# Antibody side chains against a bacterial DUF4174 domain-containing protein

The target is a DUF4174 domain-containing protein from Bacteria.

Target sequence: MVGLNSGQPQGTLDLATYNWKNRLLLVFAPREEDETYQNFMEKLQGQEDEITDRDLIIFSIFESGESRLRDSSIDQHSAASLRNRFSIQPGQFIVVLVGKGGGEKLRRKSEVELKEIFSLIDSMPMRQREMRERSVFQLH

Starting antibody, heavy chain (HC) and light chain (LC), each numbered sequentially: VH: QVQLVESGGGLIQPGGSLRLSCAVSGFTFSSYAMTWVRQAPGKGLEWVSVIVPTGETYYADSVVGRFTISRDNSKNTLYLQMNSLRAEDTAVYYCASYKYSSGGSSYIDYWGQGTLVTVSS VL: DIQMTQSPSTLSASVGDRVTITCRASQSIFIYLAWYQQKPGKAPKLLIYDASNLQSGVPSRFSGSGSGTEFTLTISSLQPDDFATYYCQQGYDDSLYTFGQGTKVDIK

Modelled complex:
């Protein structure tokens, strides 16, 4: 096997920069016009506080077209590398949740409700300790 | 050759303080999450605390507020400051490092030899 | 917190026996389970990560299986060197790495 992790990062996107800072929601689709993708992204509207509270960052990663991280473009080499790393086949819509330590926590081939993703995150002991610690720091 | 060498254990009275050190060599220390795991005599392994590469710290409920994990990346050294010690803290304390699998999970890759802390009047 | 329960707590077996140790998680942890061996007076040693991946240098008589909430460590033909205590550990939670209570394997 060629050492993809050691031989591929030539100024491309590196998910390791988010380790221990953010949870990642990787939304894979064939293209931006995909109906399942569009339906999923509509559900994110108005959820910014809930997303931010969980340190969650949303990636849109397309087989064709312009992949995105927030408002920034992801170059096509990086998008293809991520699709390969997560074994995404042509034509698939897949949602992957990645924890702060870099481990895959959830994978769904179909539309998933954002509340289900939030509930999964909130069930994790790391998240529960984060919520307690943030509450303690806000004591007055 | 990876080495994790704990030191600073000993006998202390309840309510006392002790600082453990772990000298690390053989890998890029600053890139790893580092942890303390303890084992009371005749008992199983208990996770104590972790410090991640970006500096965030997490603690087991049994030690939060009393123990402080820290690291000095320039010295390749992990620390555990233990305050308000109790008899229940008596254990061998292991320094350990985490590694990512290719599947993205974390597991303990390297363990030190342990240092004994005895809390007794 | 994610509770990890091992069974049995202790077992006795003869050289050559097939030994099976189980570990149950209180919630799904996918495949993010590791197995460790600890001999008296020594630090634990990693045997298996991601439920089934054998760590380099570990004899092939060791194997792991399972996903979700049920996991198994198997020693296909017990050797004298395998007299030890075995621990499972979940790596699902990025900050809390709970261990099972351990399984002591005594050689008859």
């Amino acid at each position: 096997m060629v050492g993809l992790n050691s031989g591929q990062p030539q100024g491309t996107l590196d998910l390791a920069t988010y380790n221990w800072k953010n949870r990642l929601l990787l939304v894979f689709a064939p293209r931006e016009e995909d109906e399942t993708y569009q339906n999923f992204m509509e559900k994110l509207q108005g959820q910014e506080d809930e997303i931010t509270d969980r340190d969650l960052i949303i990636f849109s990663i397309f087989e064709s077209g312009e992949s995105r991280l927030r408002d920034s473009s992801i170059d096509q080499h990086s998008a293809a590398s991520l699709r390969n790393r997560f074994s995404i086949q042509p034509g698939q819509f897949i949602v992957v949740l990645v924890g702060k330590g870099g481990g895959e926590k959830l994978r769904r081939k179909s539309e998933v409700e954002l509340k289900e993703i939030f509930s999964l995150i909130d069930s994790m002991p790391m998240r529960q300790r984060e919520m307690r610690e943030r509450s303690v720091f806000q004591l007055h | 050759q990876v080495q994790l060498v704990e030191s600073g254990g000993g006998l202390i009275q309840p309510g006392g303080s002790l600082r453990l050190s772990c000298a690390v060599s053989g890998f890029t220390f600053s890139s790893y999450a580092m942890t303390w795991v303890r084992q009371a005599p005749g008992k199983g392994l208990e996770w104590v605390s972790v410090i991640v590469p970006t500096g965030e710290t997490y603690y087991a409920d049994s030690v939060v507020g009393r123990f402080t994990i820290s690291r000095d990346n320039s010295k390749n050294t992990l620390y555990l400051q233990m305050n308000s010690l109790r008899a229940e803290d008596t254990a061998v304390y292991y320094c350990a490092s985490y590694k990512y699998s290719s599947g993205g999970s974390s597991y303990i890759d390297y363990w030190g030899q342990g240092t004994l802390v005895t809390v007794s009047s | 917190d994610i509770q990890m329960t091992q069974s049995p707590s202790t077992l006795s077996a003869s050289v050559g026996d097939r030994v099976t140790i189980t570990c149950r998680a209180s919630q799904s942890i996918f495949i993010y389970l590791a197995w460790y061996q600890q001999k008296p007076g020594k630090a634990p040693k990693l045997l298996i990560y991601d439920a089934s991946n054998l760590q380099s240098g570990v004899p092939s008589r060791f194997s792991g299986s399972g996903s979700g909430t049920e996991f198994t460590l198997t020693i296909s033909s017990l050797q004298p060197d395998d007299f030890a205590t075995y621990y499972c550990q979940q790596g699902y939670d990025d900050s809390l790495y709970t261990f099972g209570q351990g399984t002591k394997v005594d050689i008859k």

Every structure and every effect on binding described here is computed from models of the interface; none is measured at the bench.

## Light-chain loops CDR-L3 and CDR-L1

For a short report, what is the expected effect of LC Gly91Ala on binding? It is expected to diminish binding, so the starting antibody remains the working design. Gly91, in CDR-L3, only grazes target Lys105, and Ala91 makes no steady contact at all. Elsewhere, HC Tyr100 loses its hydrogen bond to target Asn19. The added methyl group seems to bring nothing useful to the target, but these small changes explain the drop only in part.

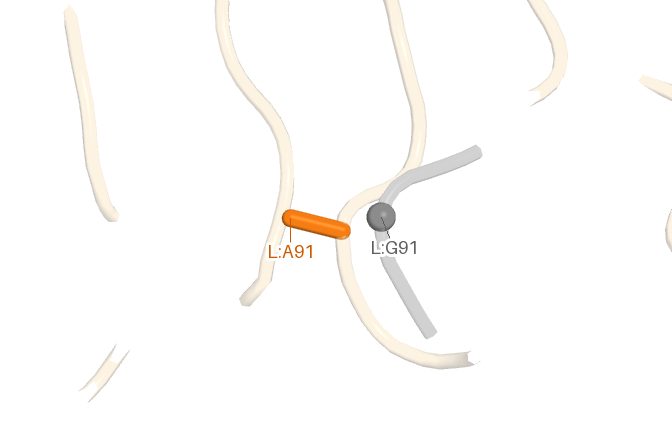
LC Gly91Ala in close-up, with the old side chain gray and the new one orange; target residues would be blue, but none is close enough to be drawn. The close-ups each come from a single predicted structure, whose polar contacts are dashed; the text follows the consensus of the predictions, so the two can differ.

In what direction, if any, does LC Phe30Leu move binding? Upward, by prediction, and this mutant becomes the working design. In CDR-L1, Phe30 packs against target Glu104, Lys105 and Leu106, while Leu30 keeps only Lys105. HC Tyr100 again loses its hydrogen bond to Asn19, and LC Tyr32 no longer packs on Glu104. The model shows fewer contacts, not more, so the contacts do not explain this gain.

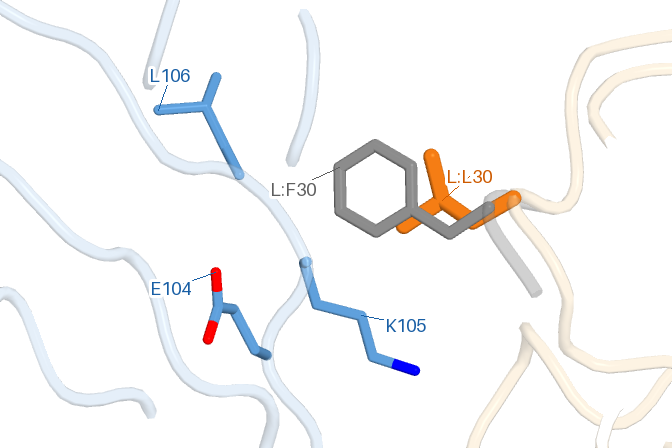
LC Phe30Leu in close-up, with target Glu104, Lys105 and Leu106.

## Heavy-chain CDR-H3 and light-chain Asp94

Does the HC Tyr100Ile mutant outperform the working design at binding? No, the two are predicted to perform about alike, and the working design stays. In CDR-H3, Tyr100 lies against target Trp20; Ile100 rests on Gly101 instead. LC Leu30 and LC Tyr92 both lose their packing on Lys105. A likely reading is that Ile, though it lacks an aromatic ring, still offers enough nonpolar surface to be tolerated here.

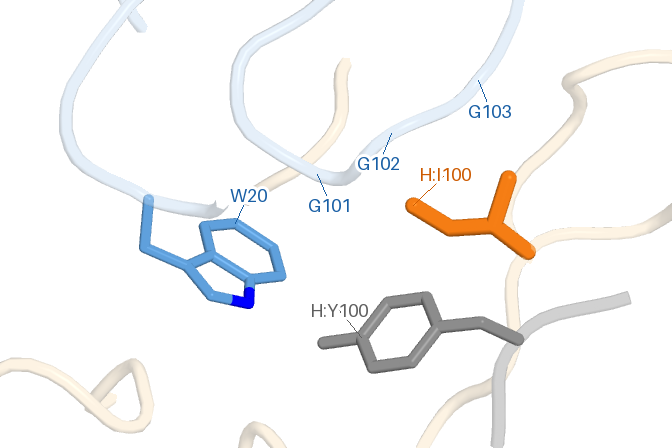
HC Tyr100Ile in close-up, with target Trp20, Gly101, Gly102 and Gly103.

Is there any binding benefit from LC Asp94Phe? None; it is a predicted liability, and the working design is kept. The Asp94 side chain, in CDR-L3, hydrogen-bonds to the backbone of target Lys100 and Gly101, forms a salt bridge with Lys105, and packs on Trp20, Gly101 and Met126. Phe94 packs on Trp20, Lys100, Gly101 and Met126, but the polar links are gone. The probable reason is charge: a neutral ring cannot pair with a lysine as an acid does.

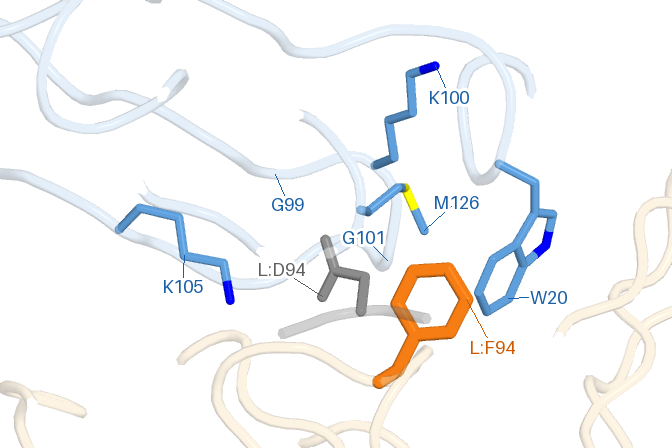
LC Asp94Phe in close-up, with target Trp20, Gly99, Lys100, Gly101, Lys105 and Met126.

## Heavy-chain loops around Trp20

What should a brief report say about the effect of HC Ala33Pro? That it is expected to enhance binding; the mutant becomes the working design. Ala33, in CDR-H1, just brushes target Trp20, whereas Pro33 packs against it. Proline's larger nonpolar surface plausibly suits the broad aromatic side chain of a tryptophan.

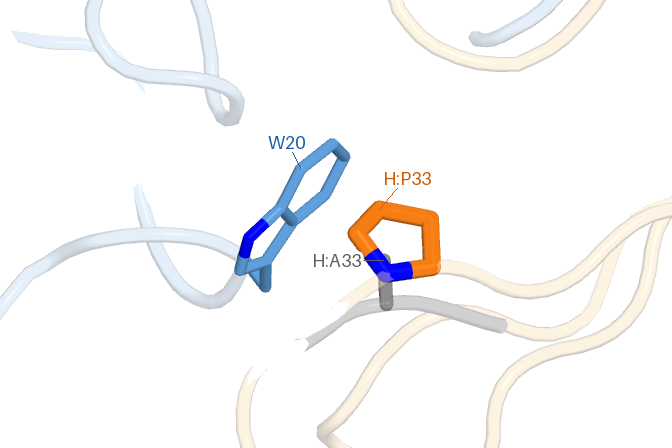
HC Ala33Pro in close-up, with target Trp20.

Which way does the double mutant HC Pro53Phe/Gly104Arg move binding? Sharply downward, by prediction, so the working design is unchanged. Pro53, in CDR-H2, packs on target Trp20, and Gly104, in CDR-H3, lightly touches target Gly102 and Gly103. The model cannot place either new side chain with confidence. Both are much bulkier than what they replace, which may be the trouble, but the pair does not show which mutation costs more.

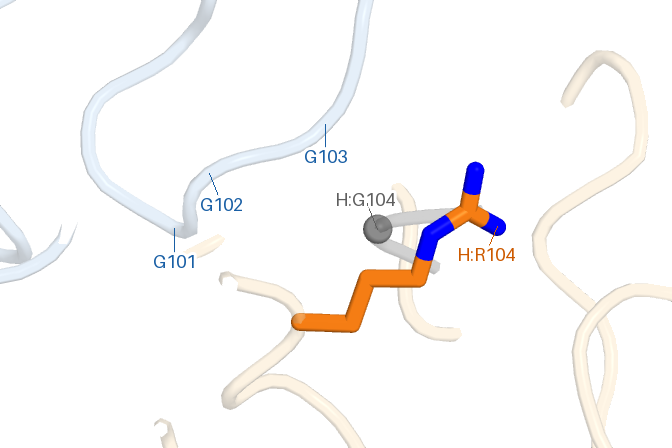
HC Gly104Arg in close-up, with target Gly101, Gly102 and Gly103.

Does HC Tyr100Phe/LC Gly91Ser outperform the working design? Yes, it is predicted to, and it takes over as the working design. Tyr100 packs on target Gly101 in the current model; Phe100 settles on Asn19 and Trp20. LC Ser91 grazes Lys105 just as Gly91 did. Elsewhere, the backbone of HC Gly103 gains a hydrogen bond to target Arg85, and LC Tyr32 gains packing on target Gly103. In exchange, HC Pro53 and HC Thr54 come off Trp20, and the LC Tyr92 side chain loses its hydrogen bond to the backbone of Lys105. An aromatic ring without a hydroxyl may suit Trp20, but the two mutations arrive together and the credit cannot be divided.

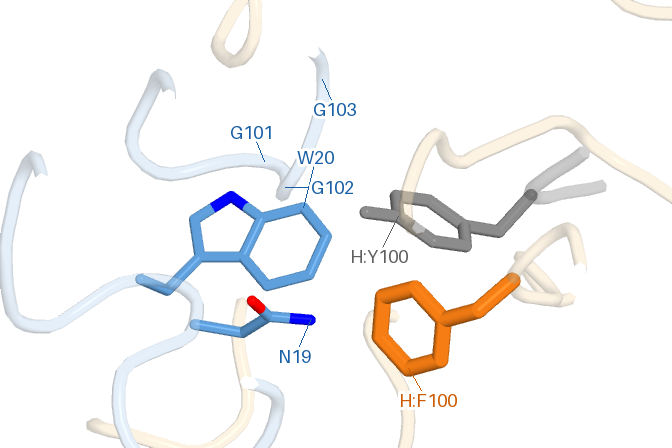
HC Tyr100Phe in close-up, with target Asn19, Trp20, Gly101, Gly102 and Gly103.

## Light-chain CDR-L3 and its heavy-chain neighbor

Is there any benefit from LC Asp94Ser? None; a large loss is predicted, and the working design stands. Asp94 holds the backbone of target Lys100 and Gly101 through side-chain hydrogen bonds, forms a salt bridge with Lys105, and packs on Gly101 and Met126. Ser94 keeps none of this and packs only on Trp20. LC Asp93 picks up a side-chain hydrogen bond to the backbone of Met126 and packs on that residue, without making up the difference. Serine is polar but uncharged, so the missing salt bridge is a likely part of the cost.

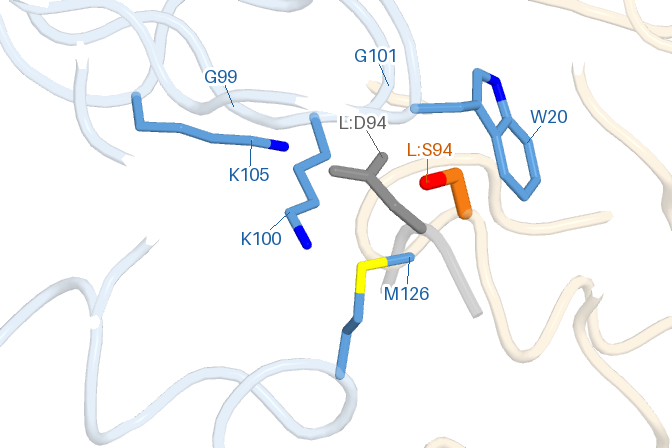
LC Asp94Ser in close-up, with target Trp20, Gly99, Lys100, Gly101, Lys105 and Met126.

In brief, what is the expected effect of LC Tyr92Ser? It is expected to diminish binding severely, and the working design is retained. Tyr92 packs on target Lys105 and also bonds to it through its own backbone. Ser92 keeps the backbone bond but not the packing. The whole pose shifts: HC Gly103 loses its bond to Arg85, LC Tyr32 leaves target Gly103, and LC Asp94 no longer packs on Gly101. Serine is probably too small to fill the space of a tyrosine.

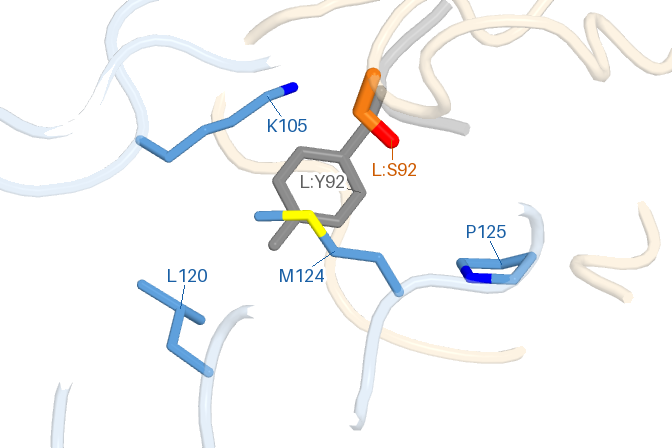
LC Tyr92Ser in close-up, with target Lys105, Leu120, Met124 and Pro125.

In which direction does HC Phe100Ala/LC Asp93Leu move binding? Downward, by prediction; the working design holds. Phe100 packs on target Asn19 and Trp20, while Ala100 scarcely reaches Asn19. LC Asp93 packs on Pro125 and forms a salt bridge with Arg129; Leu93 packs on Met124 and Pro125 but carries no charge. The LC Tyr92 side chain gains a hydrogen bond to the backbone of Lys105, and LC Leu96 gains packing on Pro125 as LC Ile2 loses it. Lost bulk and lost charge are both plausible causes, and this pair cannot separate them.

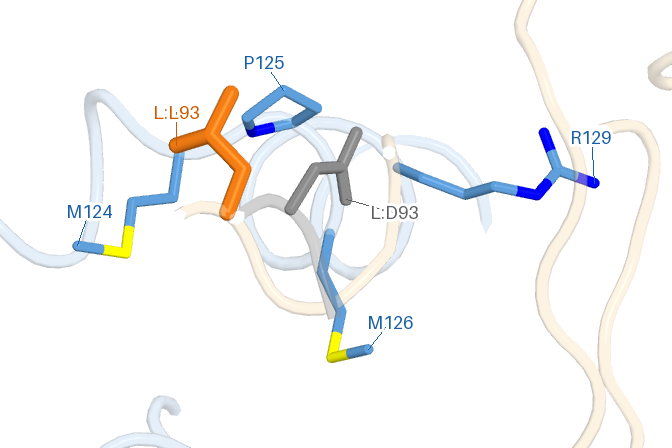
LC Asp93Leu in close-up, with target Met124, Pro125, Met126 and Arg129.

## Where CDR-H3 and CDR-L1 meet the glycine loop

Does the HC Gly104Asp mutant outperform the working design? No, it is predicted to fall far short, and the working design remains. Gly104 lightly touches target Arg85, Gly101, Gly102 and Gly103; Asp104 has no steady contact. The neighboring HC Gly103 also loses its backbone hydrogen bond to Arg85. The likely reason is size, since even a modest side chain may crowd a spot that glycine fits.

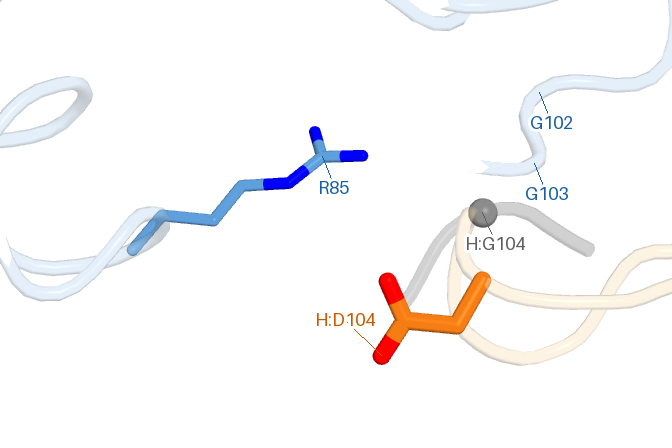
HC Gly104Asp in close-up, with target Arg85, Gly102 and Gly103.

Does LC Tyr32His bring any binding benefit? None is predicted; it is a liability, and the working design is not replaced. Tyr32 packs on target Gly103 and Glu104, and its side chain hydrogen-bonds to the backbone of Glu104. His32 keeps that bond and the packing on Gly103, but not the packing on Glu104. HC Gly104 gains a backbone-to-backbone bond with target Gly103, while HC Gly103 loses its bond to Arg85. Histidine's smaller ring probably covers less of the loop.

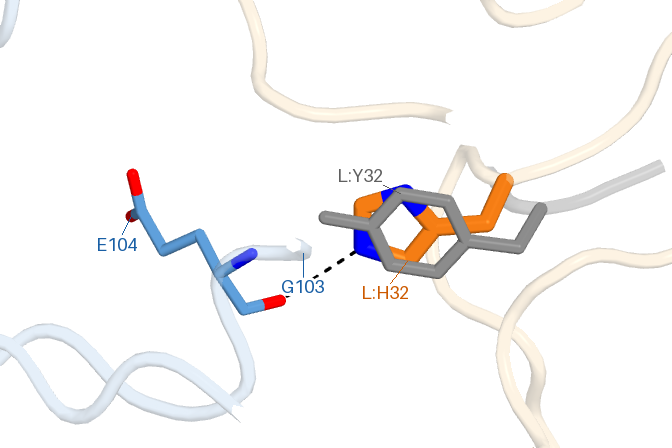
LC Tyr32His in close-up, with target Gly103 and Glu104.

## CDR-L3 against the helical face

What is the expected effect of LC Asp94Glu/Ser95Tyr, in short? Weaker binding, so the working design carries on. Glu94 keeps the acid's salt bridge with target Lys105 and its side-chain hydrogen bonds to the backbone of Lys100 and Gly101. It packs on Gly99, Lys100, Gly101 and Lys105, but no longer on Met126. Ser95 packs on Met126 and hydrogen-bonds to Arg129; Tyr95 packs on Trp20 and Met126 without that bond. Both new side chains are larger, which may strain a close fit, but the blame cannot be assigned to either one.

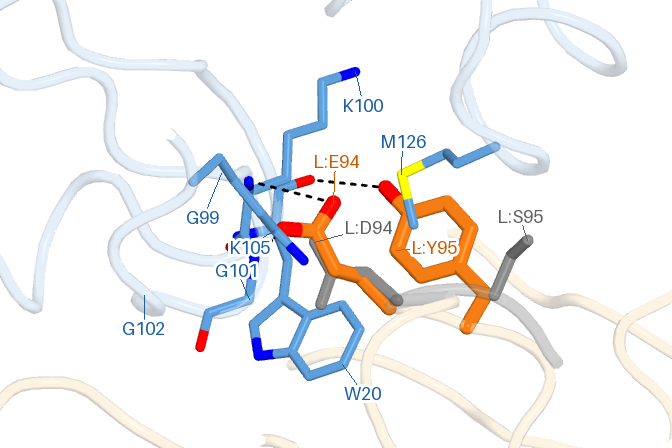
LC Asp94Glu/Ser95Tyr in close-up, with target Trp20, Gly99, Lys100, Gly101, Gly102, Lys105 and Met126.

Which way does LC Tyr92Arg send binding? Far downward, by prediction, and the working design stays put. Tyr92's packing on target Lys105 and its backbone bond there both disappear; Arg92 only skims Lys105, Leu120 and Ser123. HC Pro53 gains packing on Trp20 and LC Leu96 on Pro125, but HC Gly103 loses its bond to Arg85, LC Leu30 leaves Lys105, and LC Tyr32 leaves target Gly103. A positive charge beside a lysine is a likely source of repulsion.

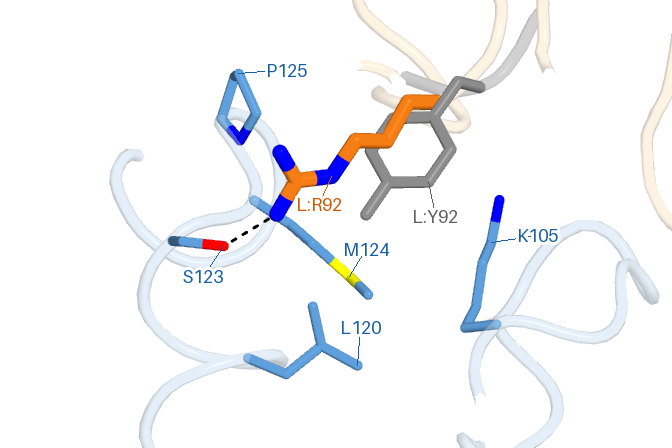
LC Tyr92Arg in close-up, with target Lys105, Leu120, Ser123, Met124 and Pro125.

Does LC Asp93Asn outperform the working design? No, it is predicted to do much worse, and the working design is kept. Asp93 packs on target Pro125 and forms a salt bridge with Arg129. Asn93 retains the packing but not the salt bridge. The two side chains are nearly the same size, so the lost negative charge is the natural suspect.

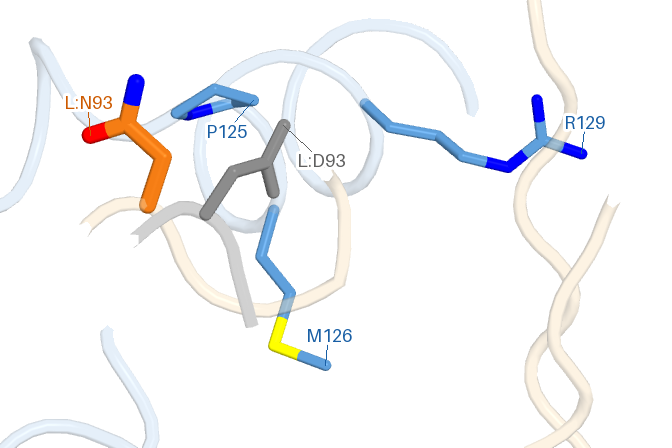
LC Asp93Asn in close-up, with target Pro125, Met126 and Arg129.

Is there any binding benefit from LC Ser95Val? Yes, a predicted benefit, and the mutant becomes the working design. Ser95 packs on target Met126 and hydrogen-bonds to Arg129; Val95 gives up the bond and keeps the packing. HC Pro53 regains Trp20, and LC Asp94 adds packing on Gly99 and Lys100, though HC Gly103 loses its bond to Arg85. A nonpolar side chain probably suits Met126 better than a polar one.

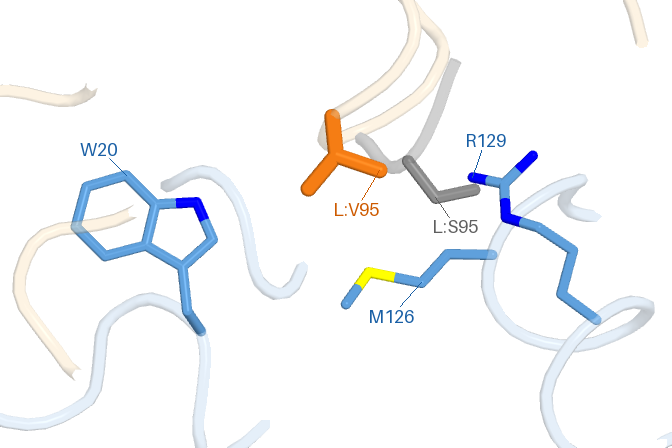
LC Ser95Val in close-up, with target Trp20, Met126 and Arg129.

## The complete complex

That last mutant is the overall best. It carries HC Ala33Pro and Tyr100Phe with LC Phe30Leu, Gly91Ser and Ser95Val, and is predicted to bind far better than the starting antibody.

Final antibody, HC and LC: VH: QVQLVESGGGLIQPGGSLRLSCAVSGFTFSSYPMTWVRQAPGKGLEWVSVIVPTGETYYADSVVGRFTISRDNSKNTLYLQMNSLRAEDTAVYYCASYKFSSGGSSYIDYWGQGTLVTVSS VL: DIQMTQSPSTLSASVGDRVTITCRASQSILIYLAWYQQKPGKAPKLLIYDASNLQSGVPSRFSGSGSGTEFTLTISSLQPDDFATYYCQQSYDDVLYTFGQGTKVDIK

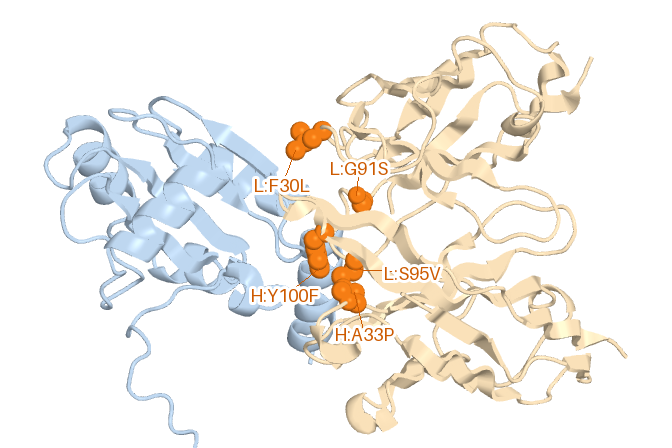
The whole final complex, with the target pale blue, the binder pale orange, and the side chains that differ from the start as orange spheres.

## What this target wants from a binder

The predictions favor acids at two light-chain positions. LC Asp94 faces Lys105 and the Lys100–Gly101 backbone, and both Phe and Ser weaken binding there; Glu is tried only alongside another mutation, so its own effect is open. LC Asp93 faces Arg129, and removing its charge alone is costly.

They also favor tyrosine at LC 92, over Lys105, where neither a small Ser nor a positive Arg serves, and at LC 32, beside Glu104, where His falls short.

Around Trp20, nonpolar side chains do well. HC Pro33 helps on its own. HC 100 seems more forgiving: Ile is neutral, while Phe appears in a better pair and Ala in a worse one. LC 95, against Met126, favors a compact nonpolar Val, and LC 30 favors Leu, for reasons the contacts leave unclear.

What to avoid is a side chain at HC 104, where Asp alone is very costly and Arg fails as part of a pair. LC 91 calls for caution too: Ala hurts, and Ser is tested only in company.